Student: The target is a peptidoglycan-binding protein from Myxococcota.

Target sequence: MNSRSMLDALGYGTDRRELERFQRDYNRLPPKRLLPLTGRFDEATAQAIELAYESRELFKLARDGV

Starting binder: MGRRIKREFREAYEEMVRKLNAGEDPLKTYLKFKRDVERLAEKFSENPKGLRLLKAIPQALEVIYNPYGPDLTVEDIIEIGRFHLDLVMQLPN

Predicted structure:
């Protein structure tokens, strides 16, 4: 499964504004490994998308509220 | 029922922190905590919101700390556990 499909499954579009929104949401989570808020599909952001996707039930609860 | 989940989760978290601060093996201590949360999911399986969260947490803990993942410090592990405790504290009582 590629990063764009994972991002879609998490409820984000793939344009620059949506990638920036993902980066911002991810940066609120521990351990706080801050992504630059570039809206760009760099290697760090692709790794973050994969991690968020692998723990997507927890990620969504954290983002949207319990 | 959510009050019991909150209390028992906090107790498991505080045990993890005490063991880490006492210098016990971080991986073993982390895995014990994960196992404790799995047991809470079994114990409180009749609470739908509690169960969803208690099942999601061990999945996230496994993704975060594994043999092929990044090295985590004791401080990182404590922060990860605290984050999950804060989510549990959001459950209705």
């Amino acid at each position: 499964m590629n990063s764009r499909s994972m991002l879609d499954a998490l409820g984000y579009g793939t344009d620059r504004r949506e990638l920036e929104r993902f980066q911002r949401d991810y940066n609120r989570l521990p351990p706080k490994r801050l992504l630059p808020l570039t809206g760009r599909f760099d290697e760090a952001t692709a790794q973050a998308i994969e991690l968020a996707y692998e723990s997507r039930e927890l990620f969504k609860l954290a983002r949207d509220g319990v | 029922m959510g009050r019991r989940i909150k209390r028992e989760f906090r107790e498991a978290y505080e045990e993890m922190v005490r063991k880490l601060n006492a210098g016990e093996d971080p991986l073993k201590t982390y895995l014990k905590f994960k196992r404790d949360v799995e047991r809470l999911a079994e114990k409180f399986s009749e609470n739908p919101k509690g169960l969803r969260l208690l099942k999601a947490i061990p999945q996230a803990l496994e993704v975060i700390y594994n043999p092929y993942g990044p090295d985590l410090t004791v401080e990182d592990i404590i922060e990860i556990g605290r984050f999950h405790l804060d989510l549990v504290m959001q459950l209705p009582n």

Tutor: All structures and effects of sequence changes here are computed predictions, not measurements.

Student: With the starting binder as the template, what does R52→F/L87→D do?

Tutor: Binder R52, in helix 3, forms a salt bridge with target E57 and touches L61, while L87, in helix 4, rests against target L58, A62 and V66. The mutant is predicted to bind far worse, with no reliable placement on the target. Losing the salt bridge or pushing a charge into a nonpolar patch could each be responsible.

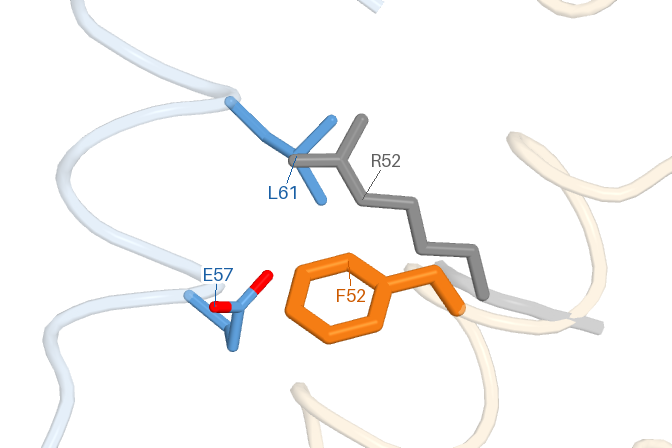
R52→F is overlaid on the template pose, with the old side chain gray, the new one orange and target E57 and L61 blue. These views use one predicted model apiece and draw its polar contacts as dashes; the text goes by what most predictions agree on, which may be fewer bonds.

Student: What about A56→V/V63→R in helix 3?

Tutor: A56 lies against target E57 and L58, and V63 against target E54. The pair is predicted to diminish binding sharply, and no dependable complex emerges. Arginine might seem a good partner for E54, but either larger side chain could crowd the interface.

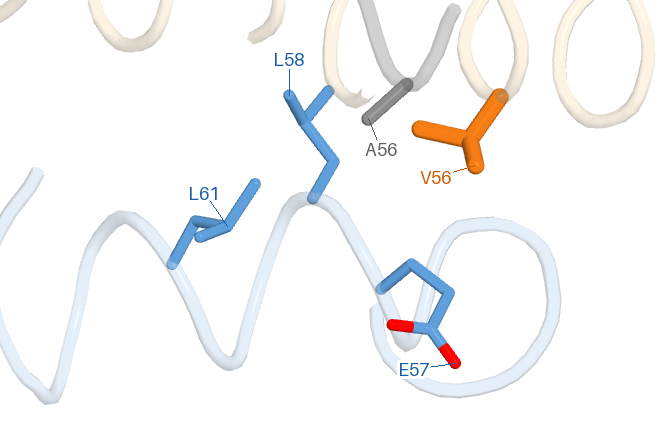
A56→V is shown with target E57, L58 and L61.

Student: And L87→F on its own?

Tutor: This replaces the leucine touching target L58, A62 and V66. The mutant is predicted to bind much worse, and its position is uncertain. Phenylalanine is still hydrophobic, so size and shape probably matter here too.

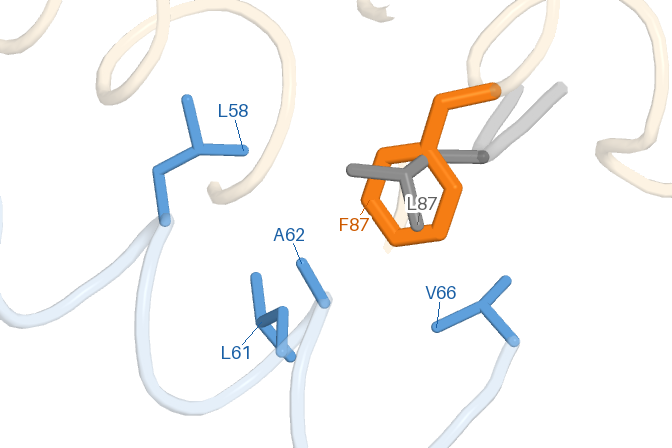
L87→F is shown with target L58, L61, A62 and V66.

Student: What happens with L91→M?

Tutor: L91, in the loop after helix 4, touches target V66. Methionine is predicted to diminish binding greatly, leaving no trustworthy arrangement to inspect. Its flexible, unbranched chain may cover the valine less well.

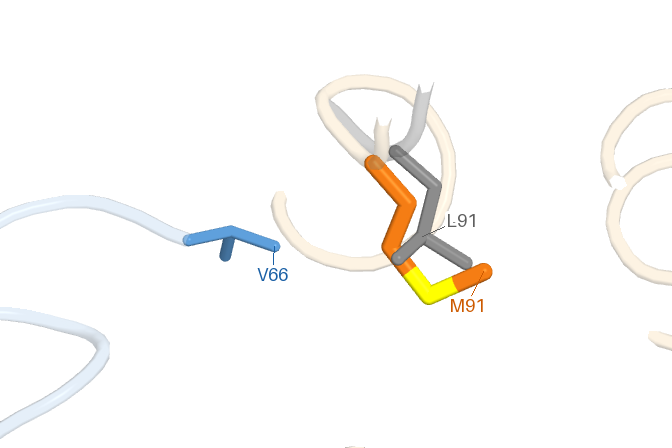
L91→M is overlaid on the template pose beside target V66.

Student: How does F83→Y fare?

Tutor: F83, in helix 4, sits against target L29, P30 and A62. The mutant is predicted to bind far worse and cannot be placed with confidence. Tyrosine adds only a hydroxyl, which may lack room or a hydrogen-bond partner among these nonpolar residues.

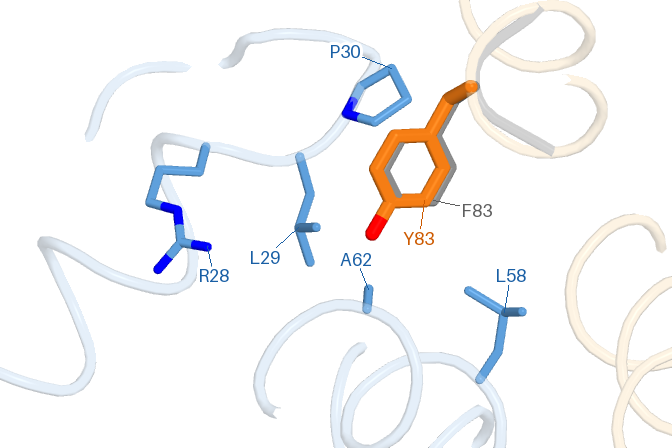
F83→Y is overlaid on the template pose near target L29, P30, L58 and A62.

Student: What about L53→W?

Tutor: L53 reaches from helix 3 to target V66. Tryptophan is predicted to diminish binding severely, with no clear docking arrangement. Its double ring may be too bulky for the space.

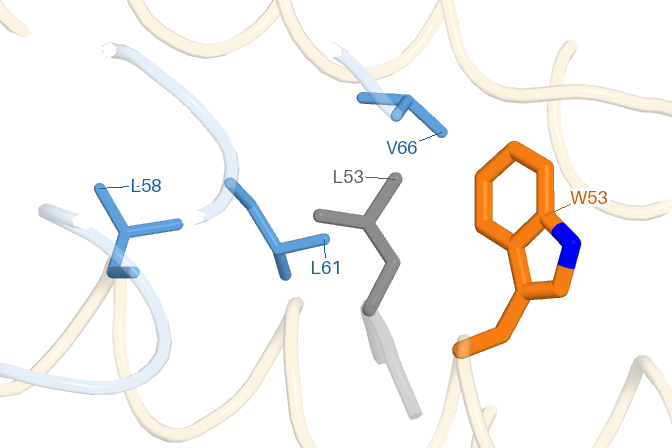
L53→W is overlaid on the template pose near target L58, L61 and V66.

Student: What does L91→Q do?

Tutor: This again replaces the loop leucine on target V66. The mutant is predicted to bind much worse, and its contacts are uncertain. A polar amide is a poor match for valine, but since methionine also fares badly, leucine's shape is the likelier requirement.

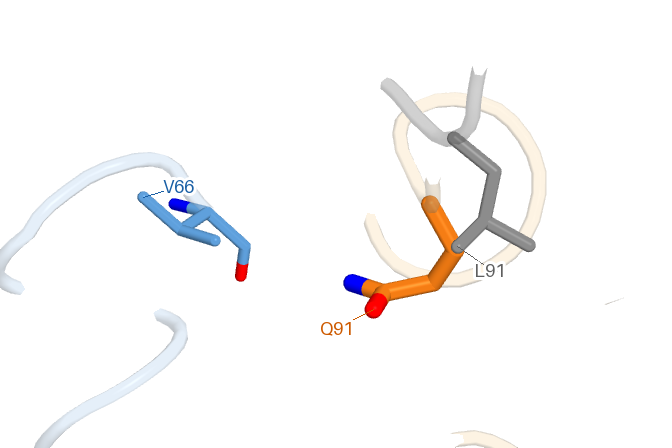
L91→Q is shown beside target V66.

Student: And next door, Q90→K?

Tutor: Q90, at the end of helix 4, touches target V66 and hydrogen-bonds to its backbone. Lysine is predicted to boost binding greatly, so this mutant becomes the template. K90 still touches V66 but loses the hydrogen bond, and binder D76 gains contact with target P31. Those changes do not readily explain so large a gain. V66 ends the target sequence shown, so lysine might be attracted to its terminal carboxylate, though no salt bridge appears.

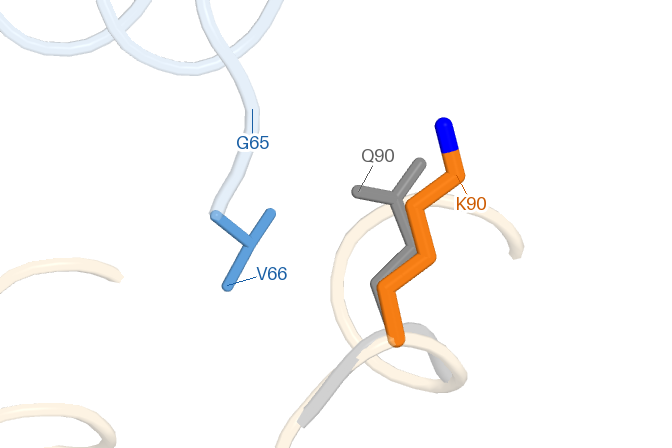
Q90→K is shown with target G65 and V66.

Student: On that template, what does N21→Y/L91→M do?

Tutor: N21, in helix 1, has no consistent target contact, and L91 touches target V66. The mutant is predicted to bind far worse, without a credible bound structure. Methionine is the likelier cause, given its earlier effect alone.

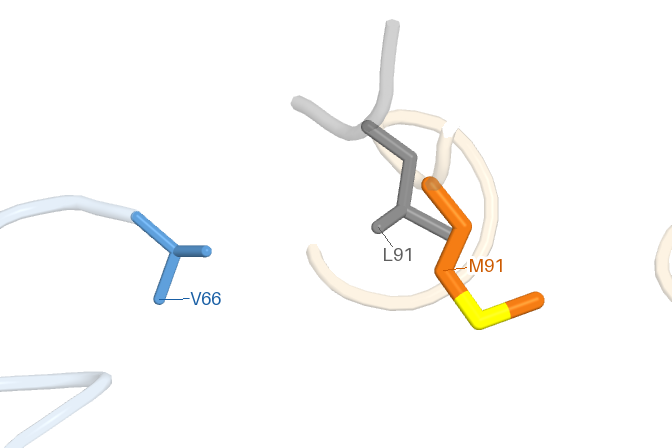
L91→M is shown beside target V66.

Student: What about I5→V?

Tutor: I5, also in helix 1, makes no lasting contact with the target. The substitution is predicted to diminish binding. Valine makes none either, but contacts shift elsewhere. Binder P70 meets target L51, and binder D71 gains a backbone hydrogen bond with target R33. Meanwhile binder V63 loses target L51 and S55, and binder L87 loses target L58. The smaller side chain may alter how the binder's helices settle together.

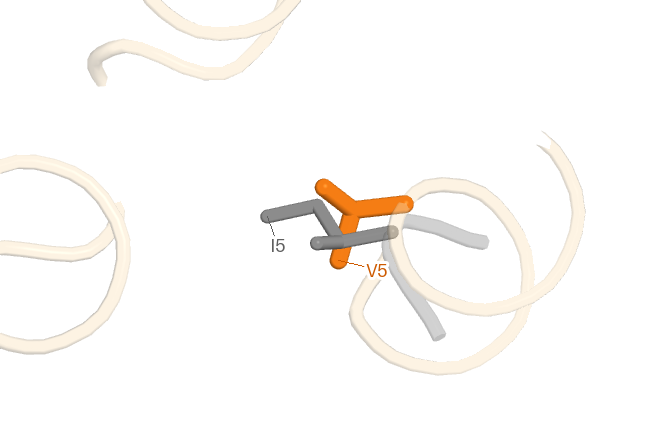
I5→V is shown with no target residue close enough to draw.

Student: How does F83→I fare?

Tutor: It removes the ring lying against target L29, P30 and A62. The mutant is predicted to bind much worse, and its placement is unresolved. A shorter, branched side chain probably cannot fill the space of a flat ring.

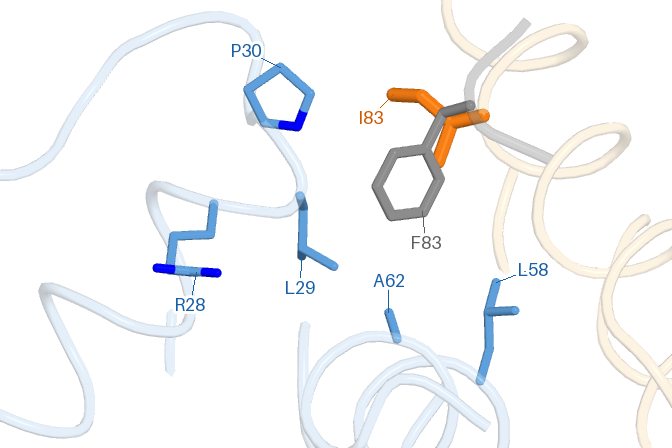
F83→I is shown with target L29, P30, L58 and A62.

Student: And M16→L/N21→Y?

Tutor: Both are helix 1 positions without regular target contacts. The mutant is predicted to bind about as well as the template, which stays unchanged. Neither new residue engages the target. That tolerance further suggests that methionine is the problem in N21→Y/L91→M.

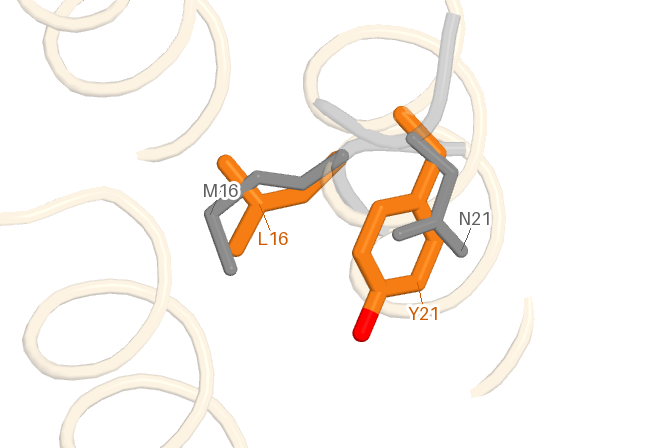
M16→L/N21→Y is shown with no target residue near enough to draw.

Student: What happens with F83→W/L91→I?

Tutor: F83 contacts target L29, P30 and A62, and L91 contacts target V66. Together the substitutions are predicted to diminish binding sharply, giving no reliable complex. Tryptophan may be too large, or isoleucine may branch in an awkward place. Both positions are sensitive on their own, so the loss cannot be assigned to just one.

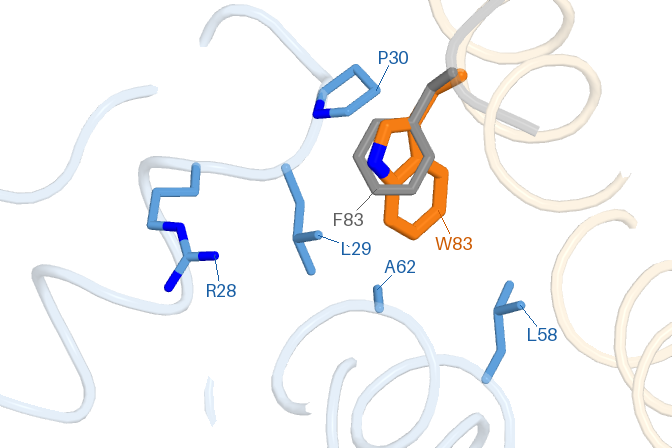
F83→W is shown with target L29, P30, L58 and A62.

Student: What about K28→E/P67→K?

Tutor: Neither K28, in helix 2, nor P67, in helix 3, touches the target consistently. The mutant is predicted to bind better and becomes the template, with K90 retained. E28 stays off the interface, while K67 lies against target L51. Binder I64 also gains target P31, and binder Y68 gains target P31 and R33. Lysine's hydrocarbon stem suits leucine, and removing proline may let the nearby backbone adjust, but a contribution from E28 cannot be excluded.

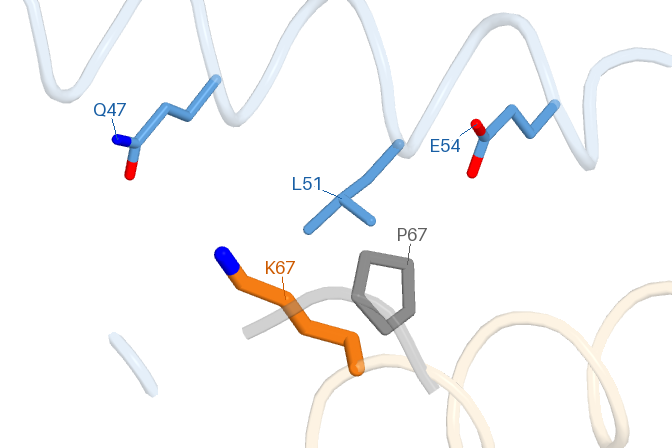
P67→K is shown with target Q47, L51 and E54.

Student: What does Q59→R/H84→W do?

Tutor: Q59, in helix 3, only grazes target E57, and H84, in helix 4, rests on target L58. The mutant is predicted to bind far worse. R59 hydrogen-bonds to the backbone of target E54, and W84 still meets L58. Binder I57 also reaches that leucine, and binder K67 hydrogen-bonds to target Q47. However, binder L53, L87 and K90 lose target L61, L58 and V66, respectively. The added bulk may pry apart packing that matters more than the new hydrogen bonds.

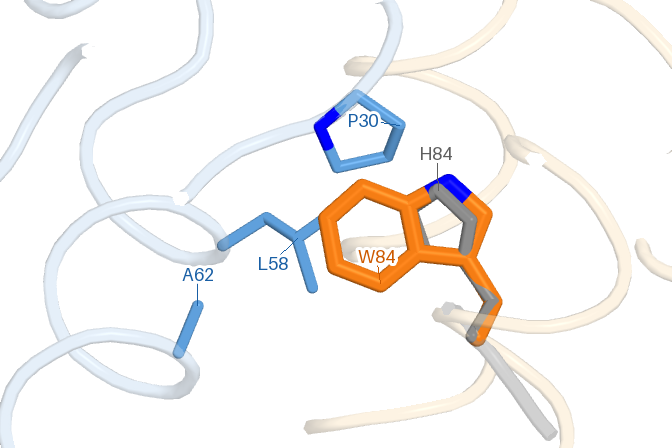
H84→W is shown with target P30, L58 and A62.

Student: How about I64→F/D76→E?

Tutor: I64, in helix 3, touches target P31. So does D76, in helix 4, which also forms a salt bridge with target R33. The pair is predicted to diminish binding. E76 keeps both contacts, whereas F64 trades P31 for target L51, which binder Y68 now touches too. Reduced packing around P31 may be the cost, though the longer glutamate could also strain the salt bridge.

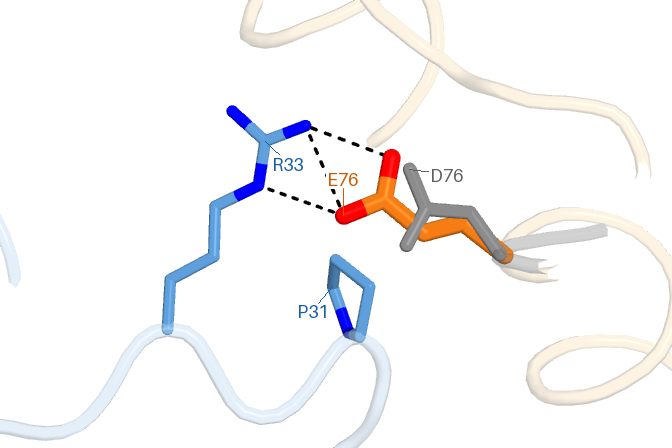
D76→E is shown with target P31 and R33.

Student: And L72→A?

Tutor: L72, in the loop between helices 3 and 4, just brushes target P31. The mutant is predicted to bind much worse. A72 has no persistent target contact, and the binder sits differently on the target. The leucine may brace the loop and so position the neighboring helices.

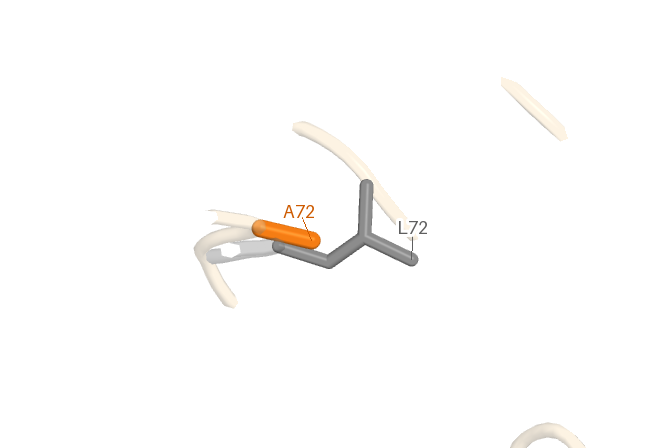
L72→A is shown with the template overlaid on the mutant's pose and no target residue close enough to draw.

Student: What does D71→N do?

Tutor: D71, at the end of helix 3, has only marginal contact with target R33. The substitution is predicted to leave binding about the same, so the template stays. N71 remains just within reach of R33, and binder E79 gains a hydrogen bond to the backbone of target K32. The charge at binder position 71 seems to matter little.

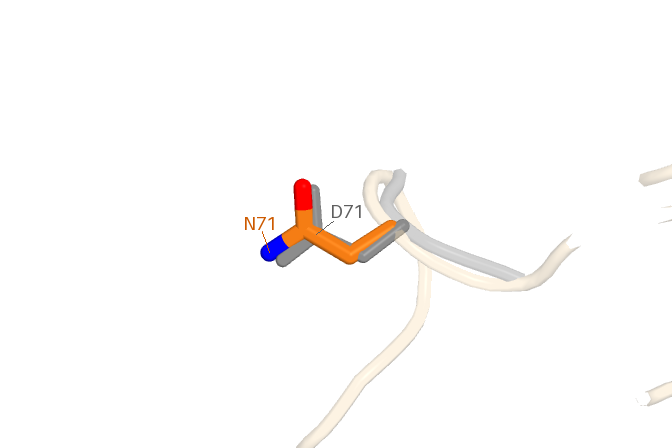
D71→N is shown with no target residue near enough to draw.

Student: Which design comes out best overall?

Tutor: The one carrying K28→E/P67→K/Q90→K. It is predicted to bind far better than the starting binder, and its interface is modelled with confidence.

Final binder: MGRRIKREFREAYEEMVRKLNAGEDPLETYLKFKRDVERLAEKFSENPKGLRLLKAIPQALEVIYNKYGPDLTVEDIIEIGRFHLDLVMKLPN

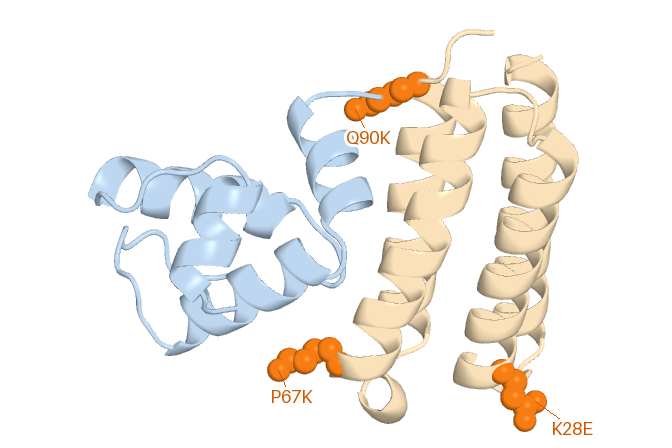
The whole final complex shows the target in pale blue, the binder in pale orange and the side chains of K28→E/P67→K/Q90→K as orange spheres.

Student: So what does this target want from a binder?

Tutor: The predictions favor closely fitted, mostly nonpolar packing from helices 3 and 4. They prefer phenylalanine at binder position 83, against target L29, P30 and A62, and leucines at 53, 87 and 91, over the patch formed by target L58, L61, A62 and V66. The best design also keeps compact A56, A60 and V63 along the target's surface, with H84 on target L58, though none of these is varied alone.

Around that core, the predictions favor lysine at binder position 90, beside target V66, and at 67, against target L51, the latter seen only together with binder E28. Salt bridges remain from binder R52 to target E57 and from binder D76 to target R33, while binder I64, Y68 and I80 surround target P31.

They argue against adding bulk or charge to the core, reshaping its hydrophobic side chains even modestly, and trimming residues such as binder L72 and I5, which may support the interface while making little or no contact themselves.